A phenylalanine stands out in this site on a DUF4412 domain-containing protein from Bacteroidota: two of the starting minibinder's three helices meet over it.

Target sequence: MKYLILSVFFTAIFSCKNQNNNSTTVVSDNENDSIVFAEGRLVCSVMVTSDDSNDIKVFYDFNPHKTELFYKGDKFKMIEHGGLSLGNIILDNSNFSVYQLDTINKIAYTGEYSDLATANSQVKELMPDYYAPTVAETGESDVILGYTCKKLKIVRSGYVRANTDTYIWVTDSIIFPPARYDIETDENAVITPVPMLIGYQNGTVMRMTYAADSMQVTYEITEIQQMPLSDSLFMIPENYEIR

Starting binder: MKKKLTEEEKEELLKIVKQLLKIIKEHPHFSIYFLNILRQLVIEYNSSETVELVEELLEEIEKRRKK

Computed backbone of the complex, before any changes:
């Protein structure tokens, strides 16, 4: 009940419930039955299977097995566990600060939102199908952490290699705050709990699968913890050099 | 992964890598979008050659950040 008040603060967002064929006809700014996850911790877990165990090894050389995401108001932190560990970010939208952390060398690399927006735009021009996927309804659903999610197929026209299948499971019942660092408000510049290149904005992605040949990768939100967080979590530790 | 890329796949991959390298040289401090693209390339062009090219891009990012 208290969380419906928070969704009012994000009003003017026009959305339709598309969980079934009998969605109500009310599609105005009265769509306030969603929970807005305002403060707390999320976990995205990653699993890979393959007939070739070398595929699994190579995947985890580059990709984390788990990513933690922390939200508090305008503040965001992401921590990757395993893989290259290059996605450790602290971001504050209230003052447009962003830092990428090197936890081994204790260095915080600074950035300007405008420089990030420029870099993102160049990558988007290079690989546009990664940022604006078309989706098709499968008619299937699943329950993830108690949320009913629709299964959608990602339809890409210009990049999809042979034998690739990508699906997302999307819910309207919980909303994760955006972690934007592109001041041009490009949807594809949002860091989402599911870290794949999905610019899908018509709901919250709770699971994504990617399959090519015998390899299947699953990203899934496995923990949602609404809890108070210390402001110090979002600060650069004092023993870090800022560059 | 022991799969060799077809000539078409290799040509496509090299075009992408060249453009990513240009962007990295212009914007060395933040690699988060590049990171996701690099990870995706390894999955989609599943070969040892792809891993080598991605590792070269990662080395370029690190080299430019140490300045």
């Amino acid at each position: 009940m208290k969380y419906l008040i928070l969704s009012v603060f994000f009003t003017a967002i026009f959305s339709c419930k598309n969980q079934n064929n009998n969605s109500t006809t009310v599609v105005s700014d009265n769509e306030n039955d969603s929970i807005v996850f305002a403060e707390g911790r999320l976990v995205c877990s990653v699993m890979v299977t393959s007939d070739d165990s070398n595929d699994i090894k190579v995947f985890y050389d580059f990709n984390p097995h788990k990513t933690e995401l922390f939200y508090k108001g305008d503040k965001f932190k992401m921590i990757e566990h395993g893989g290259l560990s290059l996605g450790n970010i602290i971001l504050d939208n209230s003052n447009f600060s962003v830092y990428q952390l090197d936890t081994i060398n204790k260095i915080a690399y600074t950035g300007e939102y405008s420089d990030l927006a420029t870099a993102n735009s160049q990558v988007k021009e290079l690989m546009p199908d990664y940022y604006a996927p078309t989706v098709a309804e499968t008619g299937e659903s699943d329950v993830i952490l108690g949320y009913t999610c629709k299964k959608l197929k990602i339809v890409r026209s210009g990049y999809v290699r042979a034998n690739t299948d990508t699906y997302i499971w999307v819910t309207d019942s919980i909303i994760f705050p955006p972690a934007r660092y592109d001041i041009e408000t490009d949807e594809n510049a949002v860091i989402t709990p599911v870290p794949m290149l999905i610019g899908y904005q018509n709901g919250t992605v709770m699971r994504m699968t990617y399959a090519a040949d015998s390899m299947q990768v699953t990203y899934e939100i496995t923990e949602i913890q609404q809890m108070p967080l210390s402001d110090s979590l979002f600060m650069i530790p004092e023993n870090y050099e800022i560059r | 992964m022991k799969k060799k890329l077809t000539e078409e796949e290799k040509e496509e991959l090299l075009k992408i890598v060249k453009q990513l390298l240009k962007i990295i040289k212009e914007h060395p401090h933040f690699s988060i979008y590049f990171l996701n693209i690099l990870r995706q390339l390894v999955i989609e062009y599943n070969s040892s050659e792809t891993v080598e090219l991605v590792e070269e891009l990662l080395e370029e990012i690190e080299k430019r950040r140490k300045k």

That residue is target Phe62. The binder's second helix makes much of the interface, flanked by the first along target Gln122 to Leu126 and the third against target Phe62 and Leu84. All structures and binding outcomes here are computed, not measured. Each design is built on and compared with the reference, the best binder up to that point.

## Design 1: M1W/E44Y/R65W

Binder Met1 rests on target Val58, second-helix Glu44 hydrogen-bonds to target Tyr130 and Tyr159, and Arg65 in the tail bonds to target Gln100. Versus the reference, this variant is predicted to be much the weaker binder. No reliable complex emerges. Trading polar partners for bulky rings may be costly, but no replacement can be singled out.

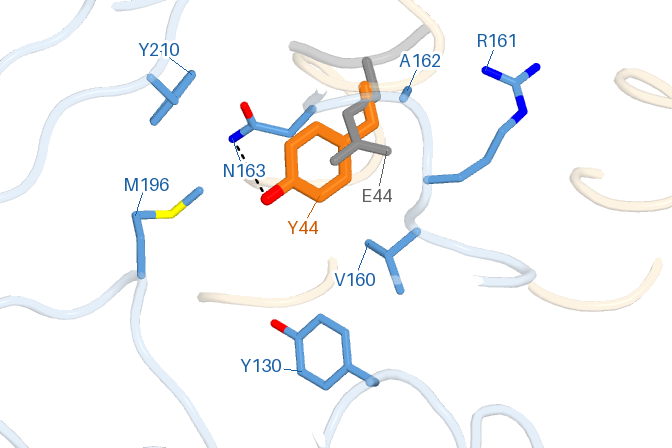
E44Y, with the old side chain gray, the new one orange, and target residues including Tyr130, Met196 and Tyr210 blue. These views use one predicted model apiece and draw its polar contacts as dashes; some don't hold up in repeat predictions, and the text doesn't count them.

## Design 2: H27F/V42G

Binder His27, in the loop after the first helix, hydrogen-bonds to target Gln122, while second-helix Val42 leans on target Phe62. Predicted binding is impaired. The binder shifts, its Phe27 meeting target Asp115 and Ala119 without that bond and its Gly42 making no lasting contact. Glycine plausibly hurts by removing nonpolar surface and loosening the helix.

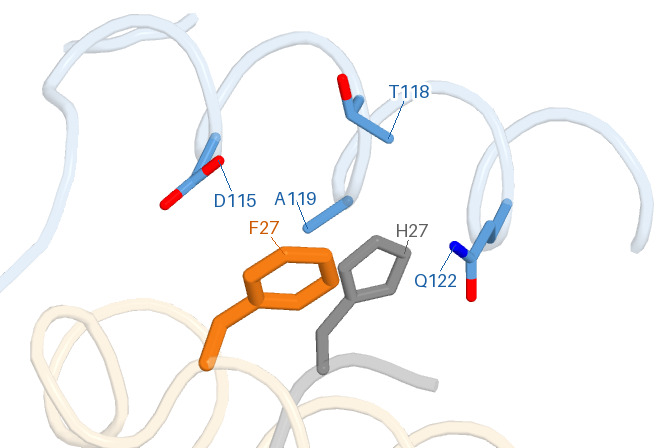
H27F with target Asp115, Thr118, Ala119 and Gln122.

## Design 3: F30Y/N46H

Binder loop residue Phe30 nestles among target Val98, Gln100, Thr110, Gly111 and Leu116, and binder Asn46 hydrogen-bonds to target Asp55. With F30Y/N46H in place, modelled binding falls. His46 keeps the bond, but Tyr30 leaves target Val98 for Asp115. Its added hydroxyl may suit this partly nonpolar niche poorly, though the replacements are not tested apart.

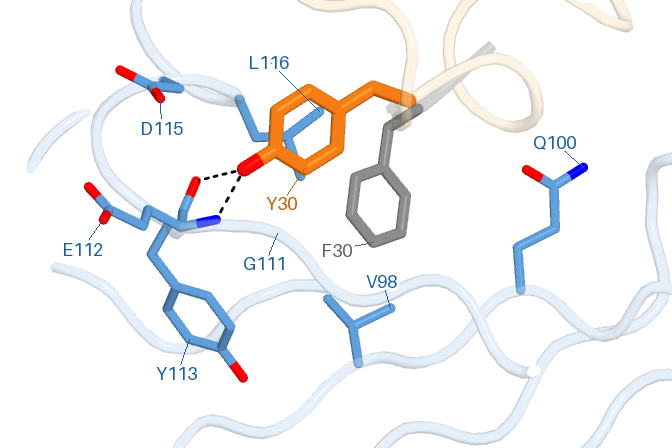
F30Y with target Val98, Gln100, Asp115 and Leu116.

## Design 4: F30V/R39T

Binder Phe30, beside target Val98 and Leu116, changes along with second-helix Arg39, which forms a salt bridge with target Glu80 and bonds to the backbone of target Phe62. Judged against the reference, the variant's predicted hold is far looser. The binder moves, Val30 reaches only target Asp115 and Leu116, and Thr39 merely grazes target Asn63. Both side chains are probably too short, and threonine also lacks the charge.

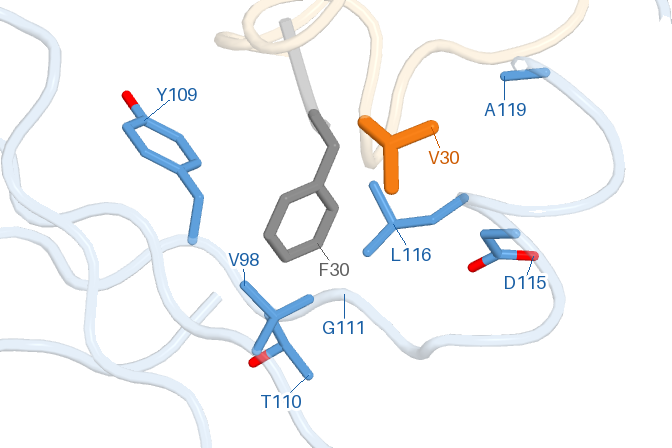
F30V with target Val98, Thr110, Asp115 and Leu116.

## Design 5: E12L/R39K/R65Y

Binder Glu12, on the first helix, brushes target Arg161. Binder Arg39 pairs with target Glu80, and binder Arg65 meets target Gln100 and Tyr109. The variant is modelled as a severely compromised binder, with no dependable placement on the target. Lysine keeps the charge but may not reproduce arginine's hydrogen bonding; either accompanying replacement could also be responsible.

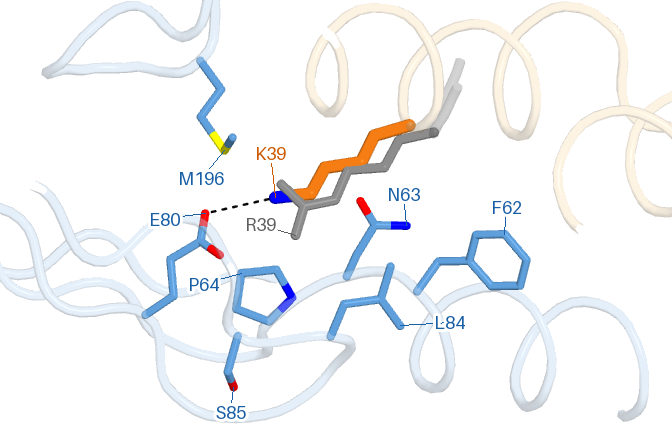
R39K with target Phe62, Asn63 and Glu80.

## Design 6: V42L/I43L

On the binder's second helix, Val42 touches target Phe62, and Ile43 touches target Phe59, Tyr210 and Met215. After V42L/I43L, predicted binding improves, and this design becomes the reference. Leu42 stays on target Phe62, while Leu43 keeps target Phe59 and Tyr210 and bonds to the latter through its backbone. Leucine favors helices more than beta-branched residues do and may fit these rings better, but the gain belongs to the pair.

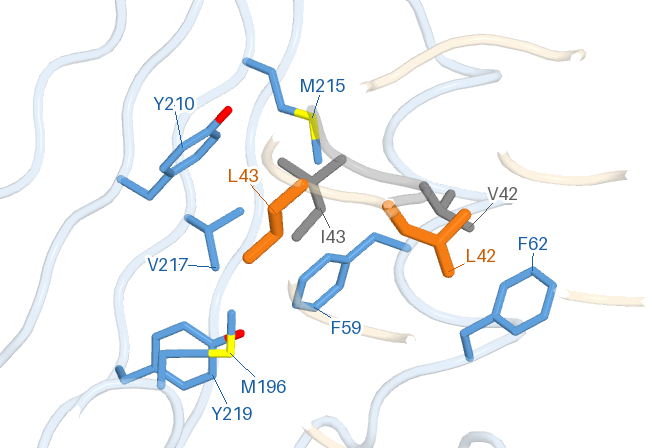
V42L/I43L with target Phe59, Phe62, Tyr210 and Met215.

## Design 7: I37P/Q40L/Y45N

In the new reference, the binder's second-helix Ile37 lies against target Val123 and Tyr130, its Gln40 has no consistent partner, and its Tyr45 skims target Tyr159 to Arg161. Versus the reference, the variant is predicted to be the weaker binder. Pro37 contacts target Val123 and Met127, Leu40 gains target Tyr130 and Met196, and Asn45 has no stable contact. Binder Glu44 loses a salt bridge to target Arg156, which may contribute, but the responsible replacement is unclear.

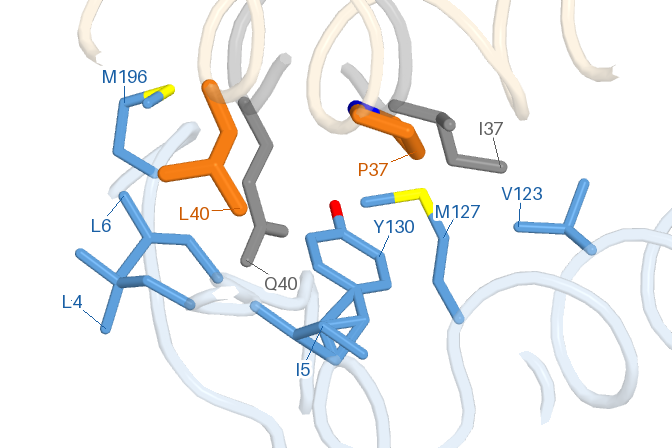
I37P/Q40L with target Val123, Met127, Tyr130 and Met196.

## Design 8: M1K/I37P

Binder Met1 lightly touches target Asp52, and binder Ile37 sits on target Val123 and Tyr130. Computed binding is essentially unchanged, so the reference stays. Lys1 finds no regular partner, and Pro37 retains target Val123. Proline usually disrupts helices, yet seems tolerated here, suggesting that it does not alone explain the previous loss.

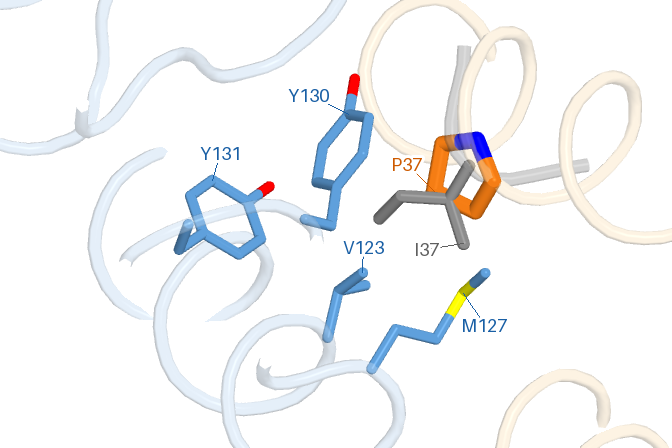
I37P with target Val123, Met127, Tyr130 and Tyr131.

## Design 9: Y33W/R39Q/L41W

Along the binder's second helix, Tyr33 hydrogen-bonds to target Asn120 and contacts target Tyr181, Arg39 pairs with target Glu80, and Leu41 just reaches target Met127. With these replacements in place, predicted binding falls sharply. The complex is too uncertain to read contacts from. Crowding by the tryptophans and loss of the salt bridge are both plausible causes.

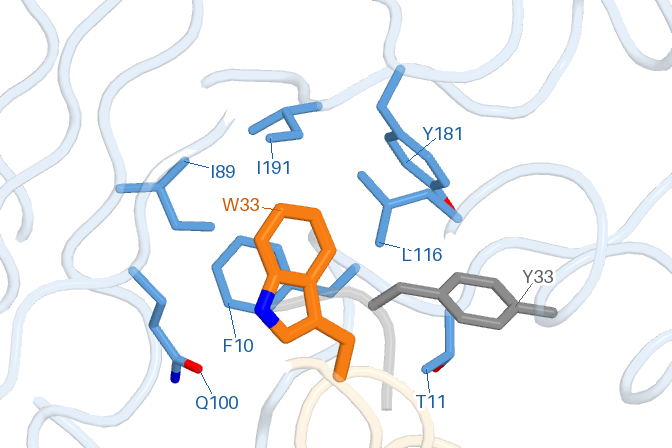
Y33W with target Ile89, Leu116, Tyr181 and Ile191.

## Design 10: E12S/H27L

Binder Glu12 touches target Val160, and binder His27 hydrogen-bonds to target Asp115 and Gln122. Judged against the reference, the variant's modelled hold is looser. The binder repositions, with Ser12 still on target Val160 but Leu27 scarcely reaching target Asp115 and Ala119. Leucine may cover this helix face less well than a flat ring, although its effect is not isolated.

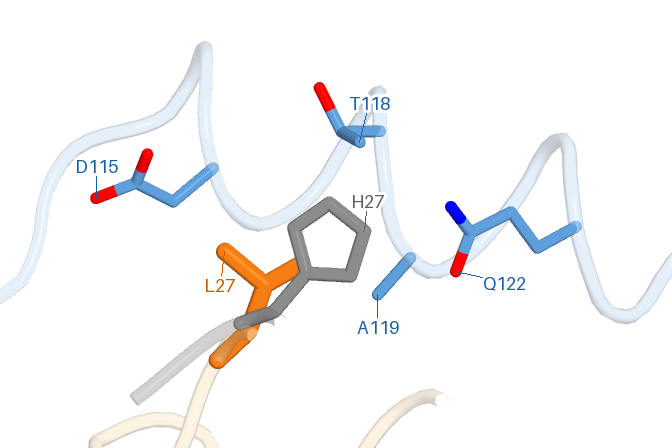
H27L with target Asp115, Thr118, Ala119 and Gln122.

## Design 11: Q19M/F30Y/L43S

Binder Gln19 rests on target Leu126, binder Phe30 has no settled contact in this reference, and binder Leu43 lies against target Phe59 and Tyr210. The variant is predicted to be a badly compromised binder and finds no trustworthy pose. Small, polar serine would leave those aromatic rings poorly covered, a reasonable but unproven explanation.

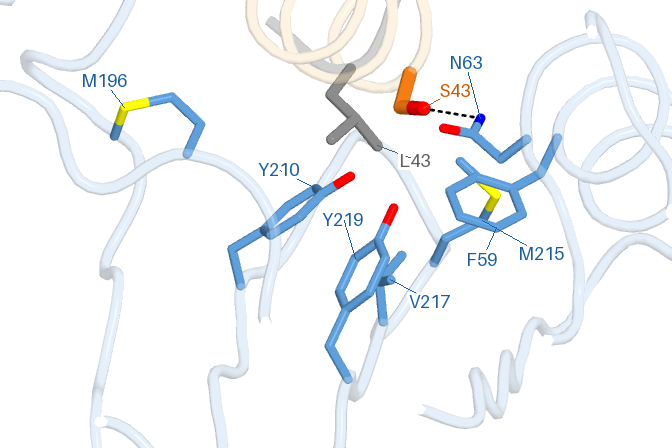
L43S with target Phe59, Met196, Tyr210 and Met215.

## Design 12: F34W/L58A

Binder Phe34, on the second helix, grazes target Ala119 and Val123, while third-helix Leu58 spans target Phe62 and Leu84. After F34W/L58A, computed binding deteriorates greatly. Trp34 makes no persistent contact, Ala58 hardly reaches leucine's partners, and binder His27, His29 and Asn46 lose hydrogen bonds. Alanine may leave a gap, and tryptophan may disturb the binder's own packing.

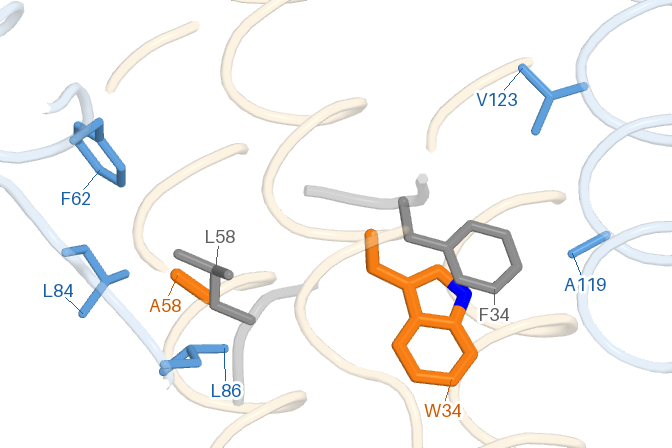
F34W/L58A with target Phe62, Leu84, Ala119 and Val123.

## Design 13: H27F/K67Q

Binder His27 bonds to target Asp115 and Gln122, whereas the binder's terminal Lys67 has no fixed partner. Versus the reference, the variant is predicted to bind about equally well, and it is not carried forward. Phe27 lies across target Asp115, Thr118 and Ala119, so ring packing apparently can stand in for the hydrogen bonds. This points toward V42G as the liability in design 2, although the reference differs.

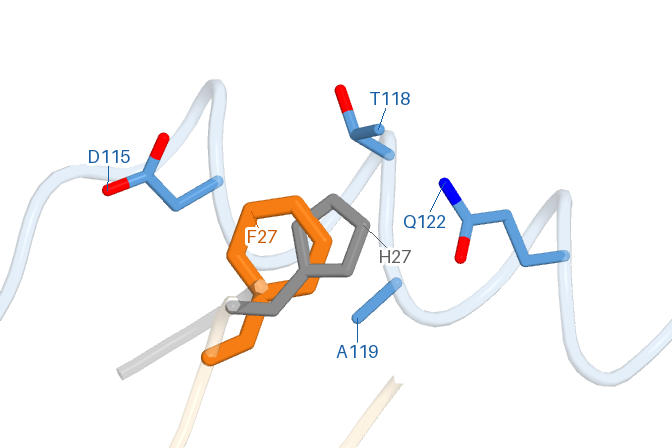
H27F with target Asp115, Thr118, Ala119 and Gln122.

## Design 14: I32Y/R39E

Early in the binder's second helix, Ile32 contacts target Met78 and Gly87; further along, Arg39 pairs with target Glu80. Predicted binding is severely impaired. In an altered pose, Tyr32 meets target Leu86, Gly87 and Ile89, Glu39 moves to target Ile5 and Tyr210, and binder Leu42 leaves target Phe62. Repulsion from target Glu80 is a likely contributor, possibly compounded by tyrosine's bulk.

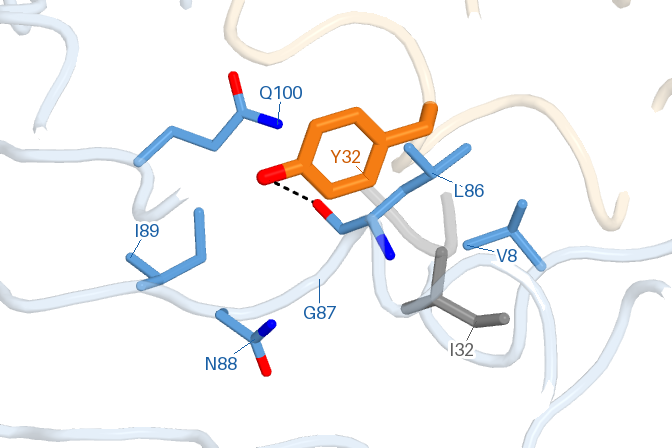
I32Y, with the old binder overlaid on the new pose, beside target Leu86, Gly87 and Ile89.

## Design 15: K3R/H29N/Q40L

Binder Lys3 sits near the like-charged target Arg161, binder loop residue His29 bonds to the backbone of target Thr110, and binder Gln40 lacks a stable contact. With K3R/H29N/Q40L in place, predicted binding rises, making this the reference. Arg3 remains beside target Arg161, Asn29 loses the bond, and Leu40 settles against target Met127, Tyr130 and Met196. Binder Asn36 also gains a bond to the backbone of target Thr192. The new nonpolar packing is the likeliest benefit, but Q40L is never tested alone and also appears in the weaker design 7.

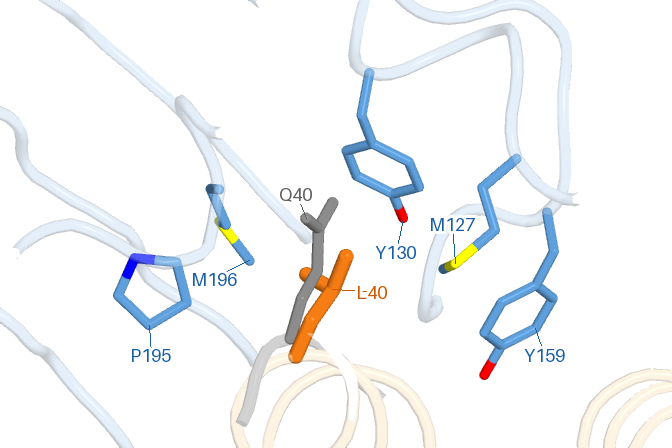
Q40L with target Met127, Tyr130 and Met196.

## What the predictions favor

The best design is design 15, carrying K3R/H29N/Q40L/V42L/I43L. It is predicted to bind far better than the starting binder, with a confidently modelled interface.

Final binder: MKRKLTEEEKEELLKIVKQLLKIIKEHPNFSIYFLNILRLLLLEYNSSETVELVEELLEEIEKRRKK

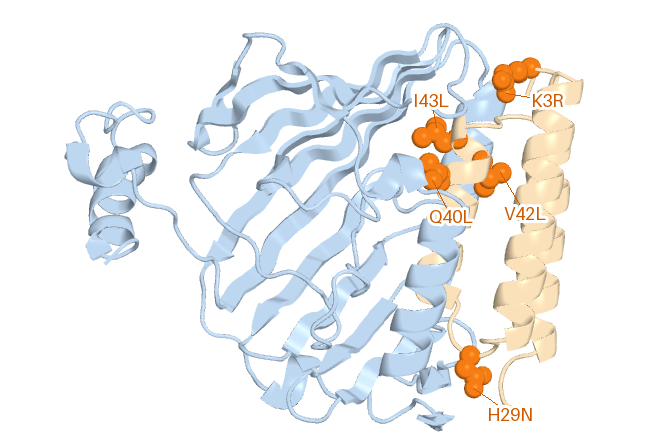
The final complex, with the target pale blue, the binder pale orange, and side chains that differ from the start as orange spheres.

The predictions favor leucines at binder positions 40, 42 and 43, facing target Phe62, Met127, Tyr130, Met196 and Tyr210, with binder Leu58 covering target Phe62 and Leu84. Beside this nonpolar surface, they favor keeping binder Arg39 for target Glu80: every design replacing it fares far worse, though always with other replacements present. Binder Glu44 supplies a complementary charge for target Arg156 and accepts hydrogen bonds from target tyrosines.

Elsewhere on the binder, the models prefer a flat ring at position 27, either histidine or phenylalanine, and support retaining Phe30, Ile32, Tyr33 and Phe34. Since all replacements come in groups, the cautions are inferences: avoid shrinking positions 30, 42, 43 and 58, adding a hydroxyl at 30, putting larger aromatics at 32 to 34, or giving up the arginine at 39.